# Fitting a nanobody to a Rhizobium acetyltransferase

An arginine projects from a helix of the target, a Rhizobium acetyltransferase, and meets an aspartate, a serine and a tryptophan of a nanobody. The site continues along that helix, across a loop and onto a second helix.

Target sequence: MGTIFWPKDPLDGNDMTLLTSILRRWCERYQVELTAEESSRKAKELVEWFEFGVKDPVELEELIDDKHWLVGRI

Starting nanobody: QVQLVESGGGMVQPGGSLRLSCAASGFTFGNYQMSWVRRAPGKGPEWVSDISGKGDYAYYADSVKGRFTISRDNAKNTLYLQMNSLKPEDTALYYCVKIDWRGGIIFESWGQGTQVTVSS

Co-folded model of the target and the binder:
């Protein structure tokens, strides 16, 4: 097989809808469009945290929202 | 080919109600989350609401929470937005949007929009 392809993820549609809602709050807060490159980087971070087992919406929001501020204070 | 056709817009007085519809074709409708997004004159797009593919979960922007209800009928391939207690600030072109996550990247397919005008 020589085709380069990104396979469909196993996340269910309810998971993706939750992640979209978290990402939209981030996008609104930082005035970033949902399809912008900055949003796409955050979307990948969000999926990685979710796939590593972080399922709690509050924890997910904290991990992507305050990362720069928290790092500066810790 | 993905097609999204919005309807049900119009002119209403403040406090009035409208129900928007979006007819979807060219994809398996029930497999995809859908959104309503609006664009007021001279402004960028503003997210209004998301609904999961099965319709189990819905999320709203703070500005519309409690007044707007998103719903879907997957047997009819139709998305809805019930808008109650309308305000002049709700005046905008309302778009039906299909949301597709592929490899952590979000792709959007947009309809043409339906105009909602709230004026006294």
């Amino acid at each position: 097989m020589g085709t380069i392809f990104w396979p469909k993820d196993p996340l269910d549609g309810n998971d993706m809808t939750l992640l979209t809602s978290i990402l939209r709050r981030w996008c609104e807060r930082y005035q970033v469009e949902l399809t912008a490159e900055e949003s796409s980087r955050k979307a990948k971070e969000l999926v990685e945290w979710f796939e590593f087992g972080v399922k709690d919406p509050v924890e997910l929001e904290e991990l992507i929202d305050d990362k720069h501020w928290l790092v500066g204070r810790i | 080919q993905v097609q999204l056709v919005e309807s049900g817009g119009g002119m209403v007085q403040p406090g009035g109600s409208l129900r928007l519809s979006c007819a979807a074709s060219g994809f398996t409708f029930g497999n995809y989350q859908m959104s309503w997004v609006r664009r007021a004159p001279g402004k960028g797009p503003e997210w209004v609401s998301d609904i999961s593919g099965k319709g189990d979960y819905a999320y709203y922007a703070d500005s519309v929470k409690g007044r707007f209800t998103i719903s879907r009928d997957n047997a009819k391939n139709t998305l809805y937005l019930q808008m109650n207690s309308l305000k002049p600030e709700d005046t905008a072109l309302y778009y039906c949007v299909k949301i597709d996550w592929r490899g952590g990247i979000i792709f959007e397919s947009w309809g043409q929009g339906t105009q909602v005008t709230v004026s006294s």

The arginine is target Arg24, and its nanobody partners are Asp50, Ser35 and Trp47. Numbering is sequential along each chain, rather than by an antibody scheme. Every structure and binding effect here comes from a predictive model, not from measurement.

Each candidate makes substitutions in the current lead, the best nanobody so far, and is compared with it. CDR1, CDR2 and CDR3 are the nanobody's binding loops.

## Asp50→Tyr, Ile99→Tyr, Glu108→His

Problem: Asp50 in CDR2 forms a salt bridge with target Arg24. In CDR3, Ile99 grazes target Arg24 and Leu34, and Glu108 rests on target Thr35. How do three aromatic replacements fare?

Solution: They are predicted to diminish binding sharply, and no reliable pose emerges. The loss of Asp50's charge is a plausible cause, though crowding could also contribute.

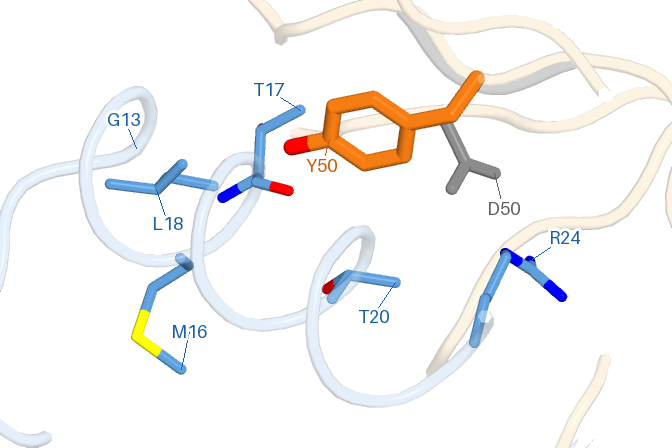
Asp50→Tyr overlaid on the lead's pose, with the old side chain gray, the new one orange, and target residues including Thr20 and Arg24 blue. Throughout, dashed lines are the polar contacts of just the one model drawn; the text counts only contacts that most of the models share.

## Asp56→Tyr, Arg102→Met, Glu108→Tyr

Problem: Asp56 in CDR2 hydrogen-bonds to target Asn14, Glu108 touches target Thr35, and Arg102 in CDR3 has no lasting contact. What follows from removing these charges?

Solution: The modelled interaction gets much weaker, with no dependable placement. Disrupting the Asn14 bond may matter, but the three effects cannot be separated.

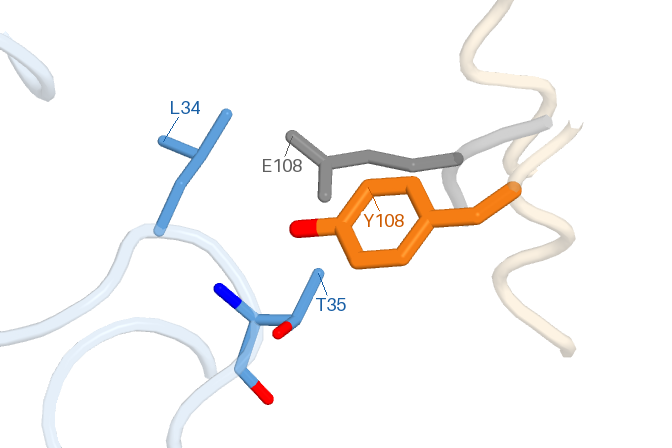
Glu108→Tyr overlaid on the lead's pose, beside target Leu34 and Thr35.

## Gly104→Ala, Ile105→Thr

Problem: In CDR3, Gly104 skims target Ser40, Ala43 and Lys44, while Ile105 lies against Lys44. What do an added methyl group and a smaller, polar neighbour do?

Solution: The pair is predicted to boost binding and is carried forward. Ala104 packs against target Ala43 and Lys44, while Thr105 only brushes Ser40. Closer packing on the second helix may explain the gain, though neither substitution is tested alone.

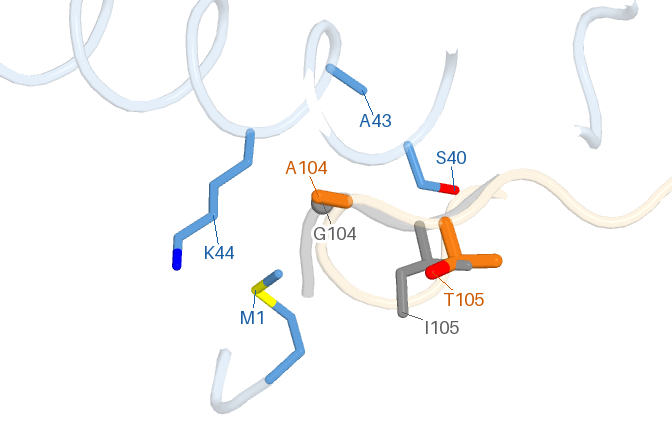
Gly104→Ala and Ile105→Thr with target Ser40, Ala43 and Lys44.

## Tyr59→Lys, Ile106→Arg

Problem: Tyr59 in CDR2 covers target Thr17, Leu18 and Ser21, and Ile106 in CDR3 meets target Leu34. What happens with positive charges at both positions?

Solution: This candidate is far inferior by the score and cannot be placed reliably. Charged groups probably suit these partly nonpolar patches poorly, especially near target Arg24.

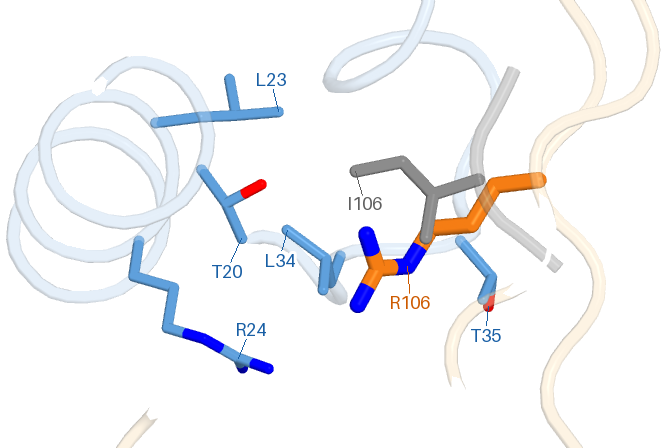
Ile106→Arg overlaid on the lead's pose, near target Leu23, Arg24 and Leu34.

## Tyr59→Leu

Problem: Tyr59 still spans target Thr17, Leu18 and Ser21. How does a smaller, nonpolar leucine compare?

Solution: The modelled interaction gets stronger, making this the current lead. Leu59 touches only target Thr17, but nanobody Tyr57 gains Thr17 and Leu18, and the Ala104 backbone hydrogen-bonds to target Ser40. Nanobody Asp50 and Ser52 lose some packing. The smaller residue may let its neighbours settle more favorably.

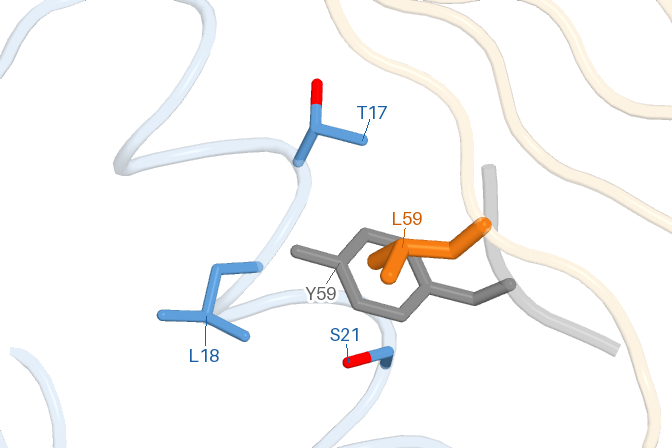
Tyr59→Leu with target Thr17, Leu18 and Ser21.

## Gln33→Tyr

Problem: Gln33 in CDR1 sits against target Thr17 and Thr20, hydrogen-bonding to the latter. What does tyrosine do here?

Solution: It is predicted to diminish binding greatly, leaving no trustworthy pose. A rigid ring probably cannot reproduce glutamine's hydrogen bond so close to the helix.

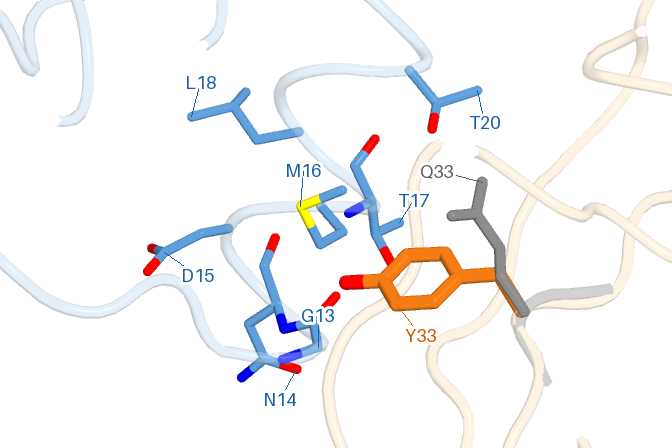
Gln33→Tyr overlaid on the lead's pose, near target Met16, Thr17 and Thr20.

## Gly30→Ser, Gly53→Pro, Ala104→Met

Problem: Gly30 in CDR1 and Gly53 in CDR2 lack steady contacts. Ala104 touches target Ala43 and Lys44, and its backbone bonds to Ser40. What comes of enlarging all three?

Solution: The result is superior by the score and becomes the current lead. Pro53 meets target Gly13, Met104 covers target Ala43, Lys44 and Val47 without the backbone bond, and Ser30 stays free. Nanobody Trp101 gives up target Leu19 and Val47. The new nonpolar packing likely outweighs these losses.

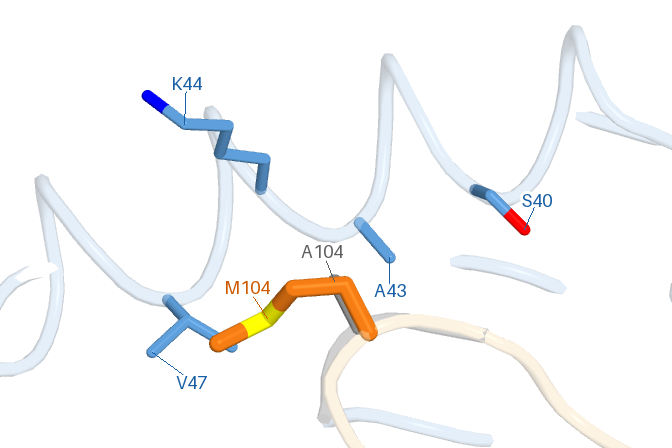
Ala104→Met with target Ser40, Ala43, Lys44 and Val47.

## Tyr57→Trp, Ile106→Leu

Problem: Tyr57 in CDR2 lies across target Asn14, Thr17 and Leu18, and Ile106 touches target Leu34. How do two chemically conservative substitutions fare?

Solution: The modelled interaction gets far weaker. The nanobody shifts, with Trp57 keeping only target Thr17 and Leu106 moving to target Ser40 and Ala43. Nanobody Gln33 loses its packing, and Ser35 its bond to target Arg24. Shape therefore seems to matter alongside chemical class.

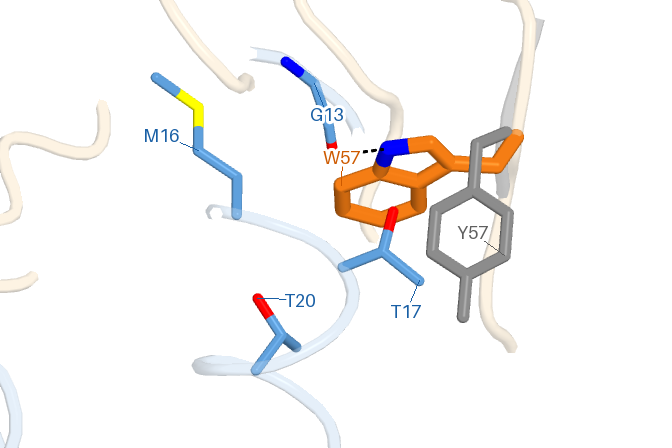
Tyr57→Trp with the old binder overlaid on the new pose, near target Gly13, Met16, Thr17 and Thr20.

## Ser35→Gly, Asp50→Glu, Ile106→Leu

Problem: Ser35 in CDR1 hydrogen-bonds to target Arg24, Asp50 pairs with its charge, and Ile106 meets target Leu34. What happens when all three change but the negative charge stays?

Solution: By the score, this candidate is far inferior, and its pose is uncertain. Charge alone appears insufficient when a hydroxyl is removed and two side chains are reshaped.

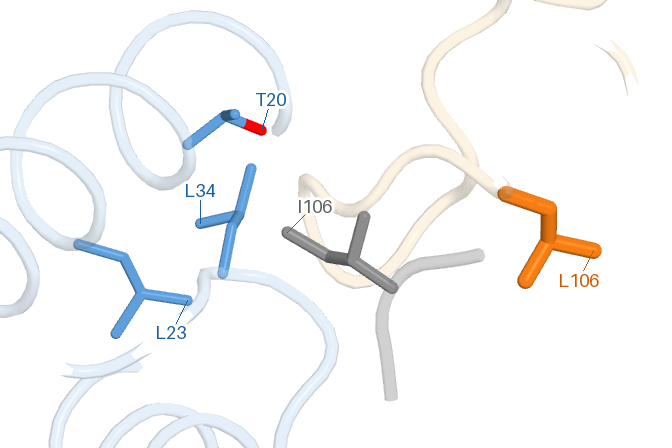
Ile106→Leu overlaid on the lead's pose, beside target Thr20, Leu23 and Leu34.

## Ile106→Ser

Problem: Ile106 leans on Leu34 in the target's loop. What is the effect of a small, polar serine?

Solution: Serine is predicted to diminish binding severely, and no convincing pose remains. This single change suggests that the nonpolar contact with Leu34 is an anchor.

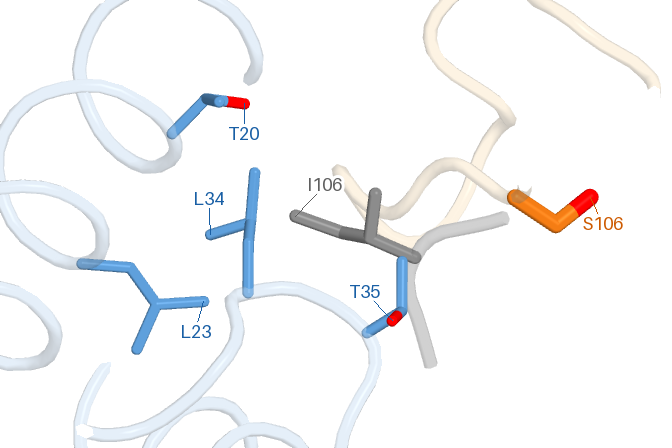
Ile106→Ser overlaid on the lead's pose, near target Leu23, Leu34 and Thr35.

## Tyr57→Asp, Leu59→Tyr, Met104→Ala

Problem: Tyr57 covers target Asn14, Thr17 and Leu18, Leu59 shares Thr17, and Met104 spans target Ala43, Lys44 and Val47. How does an aspartate fare alongside two earlier residues?

Solution: The modelled interaction gets much weaker, with no settled arrangement. Removing packing surface from both helices at once is a likely reason.

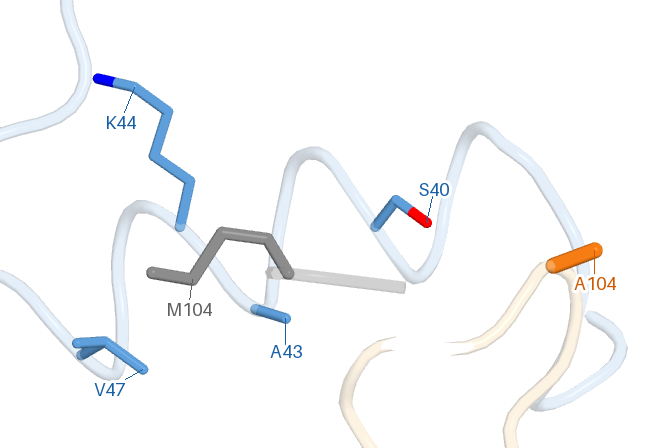
Met104→Ala overlaid on the lead's pose, beside target Ala43, Lys44 and Val47.

## Gln33→Met, Pro53→Ser, Arg102→Pro

Problem: Gln33 touches target Thr17 and bonds to Thr20, Pro53 meets target Gly13, and Arg102 has no regular partner. What does this combination do?

Solution: It is far inferior by the score and yields no credible pose. Methionine cannot replace glutamine's hydrogen bond, and proline might distort CDR3 beside Trp101.

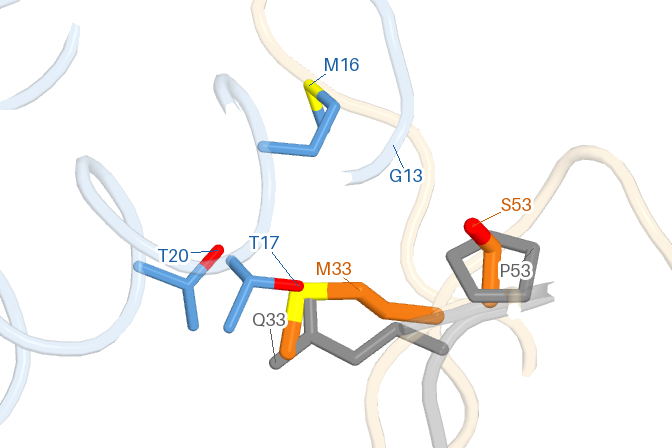
Gln33→Met and Pro53→Ser with target Gly13, Met16, Thr17 and Thr20.

## Met104→Glu

Problem: Met104 lies against target Ala43, Lys44 and Val47. What does a negative charge do near that lysine?

Solution: Glutamate is predicted to diminish binding greatly. It only grazes target Ser40 and forms no salt bridge, although nanobody Trp101 gains packing on target Leu19, Thr20 and Val47. The patch apparently favors a nonpolar partner despite the lysine's charge.

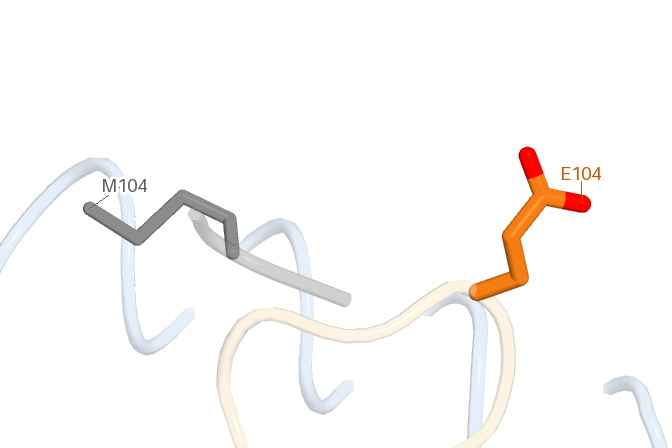
Met104→Glu with the old binder overlaid on the new pose.

## Asp50→Glu, Met104→Gly

Problem: Asp50 pairs with target Arg24, and Met104 covers target Ala43, Lys44 and Val47. What if the first side chain lengthens and the second disappears?

Solution: The modelled interaction gets far weaker. Glu50 keeps the salt bridge and reaches target Thr17 and Thr20, where nanobody Gln33 loses its packing. Gly104 hardly meets the second helix. Either disturbance could contribute.

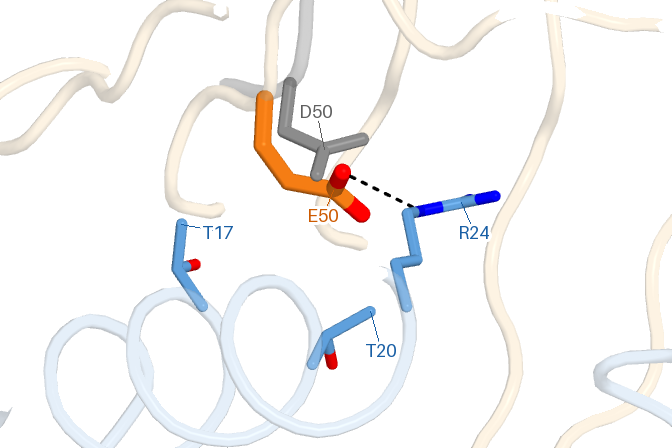
Asp50→Glu with target Thr17, Thr20 and Arg24.

## Ser35→Asp, Ile51→Gln, Trp101→Thr

Problem: Ser35 bonds to target Arg24, and Ile51 in CDR2 brushes target Thr17. Trp101 in CDR3 touches target Met16, Leu23 and Ala43 and hydrogen-bonds to Thr20. How does a more polar trio compare?

Solution: It is much inferior by the score, with no reliable placement. Losing the large ring that bridges both helices is a likely cause, though it is not isolated here.

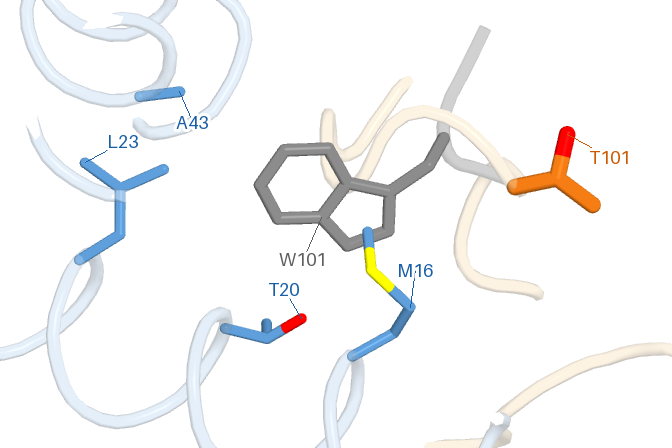
Trp101→Thr overlaid on the lead's pose, among target Met16, Thr20, Leu23 and Ala43.

## Leu59→Tyr, Met104→Ala

Problem: Leu59 touches target Thr17, and Met104 reaches target Ala43, Lys44 and Val47. What happens when both revert to earlier residues while Tyr57 stays?

Solution: The pair is predicted to diminish binding sharply, and the pose is unresolved. Alanine's shorter reach may contribute, but an earlier lead held both residues, so that explanation is incomplete.

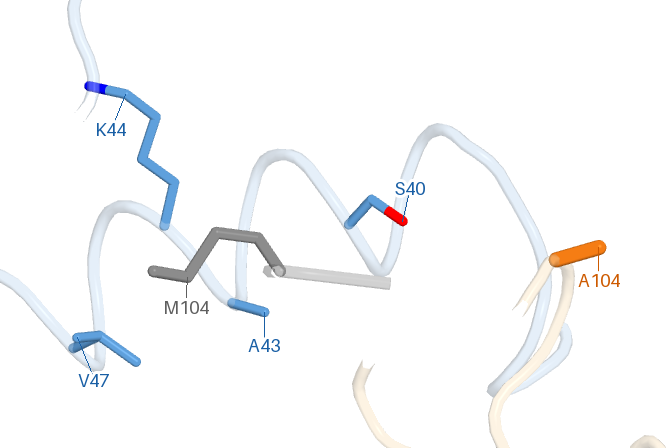
Met104→Ala overlaid on the lead's pose, near target Ser40, Ala43, Lys44 and Val47.

## Ala58→Thr, Leu59→Tyr, Met104→Ala

Problem: The same two reversions are joined by a substitution at Ala58, a CDR2 residue with no steady contact. How does this compare with the current lead?

Solution: It is inferior by the score, though less drastically. Tyr59 regains target Leu18 and Ser21, nanobody Tyr57 loses target Thr17 and Leu18, and Ala104 falls short of target Val47. Thr58 has no steady partner, so the contacts do not explain the milder loss.

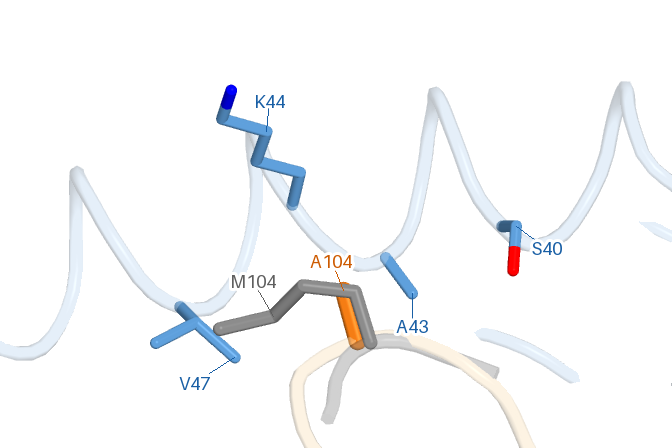
Met104→Ala with target Ser40, Ala43, Lys44 and Val47.

## Met104→Gly

Problem: Met104 rests on target Ala43, Lys44 and Val47. What happens when only this side chain is removed?

Solution: The modelled interaction gets much weaker. Gly104 merely skims the helix, which suggests that methionine's packing matters greatly. It also means the earlier loss with Asp50→Glu cannot be pinned on glutamate.

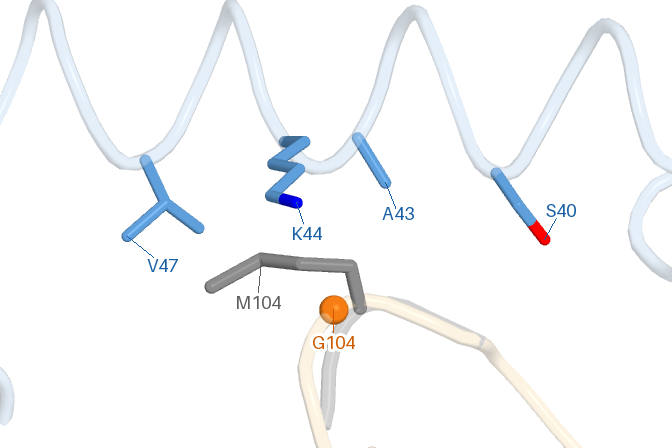
Met104→Gly with target Ser40, Ala43, Lys44 and Val47.

## Tyr57→Leu, Met104→Ile

Problem: Tyr57 contacts target Asn14, Thr17 and Leu18, and Met104 contacts target Ala43, Lys44 and Val47. How do two branched, nonpolar residues fare?

Solution: Predicted binding is about unchanged, and the current lead stays. Leu57 keeps target Asn14 and Thr17, while Ile104 packs against target Ser40 and Lys44. Nanobody Ser52 gains target Thr17, and Trp101 loses target Leu23. Nonpolar bulk seems to preserve enough packing at both positions.

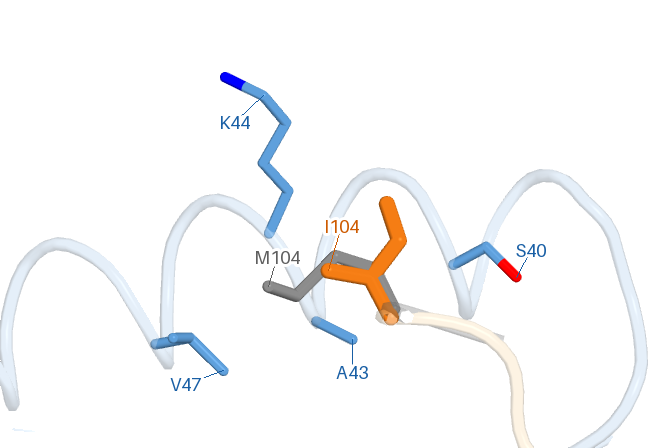
Met104→Ile with target Ser40, Ala43, Lys44 and Val47.

## What this target wants from a binder

The best design carries Gly30→Ser, Gly53→Pro, Tyr59→Leu, Gly104→Met and Ile105→Thr. It is far superior to the start by the score, and its interface is predicted with confidence.

Final nanobody: QVQLVESGGGMVQPGGSLRLSCAASGFTFSNYQMSWVRRAPGKGPEWVSDISPKGDYALYADSVKGRFTISRDNAKNTLYLQMNSLKPEDTALYYCVKIDWRGMTIFESWGQGTQVTVSS

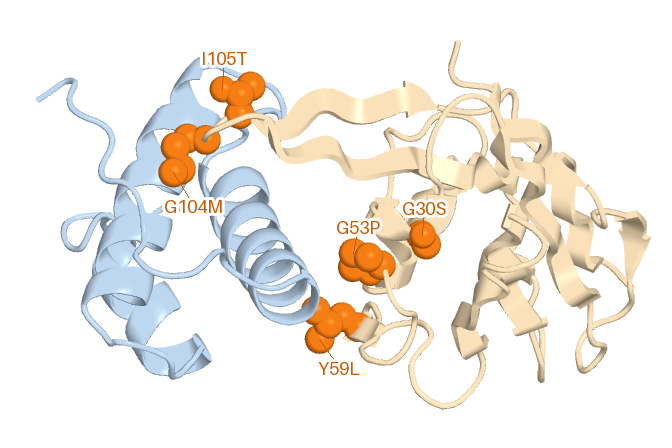
The final complex, with the target pale blue, the nanobody pale orange and the side chains that differ from the start as orange spheres.

Along the first helix, the predictions favor well-fitted polar partners: Asp50 and Ser35 for target Arg24, backed by framework Trp47; Gln33 for target Thr20; and Ser52 and Asp56 for target Asn14. Nanobody Pro53, Tyr57 and Leu59 add packing, with leucine preferred over tyrosine at 59. Several of these preferences rest only on modelled contacts or combined substitutions.

In CDR3, the predictions favor nonpolar bulk: Trp101 between the helices, methionine or possibly isoleucine at 104, and Ile106 against target Leu34. Thr105 adds a hydrogen bond to target Ser40 in the final model. The clearest things to avoid are tyrosine at 33, glycine or glutamate at 104, and serine at 106, each of which alone is predicted to diminish binding greatly.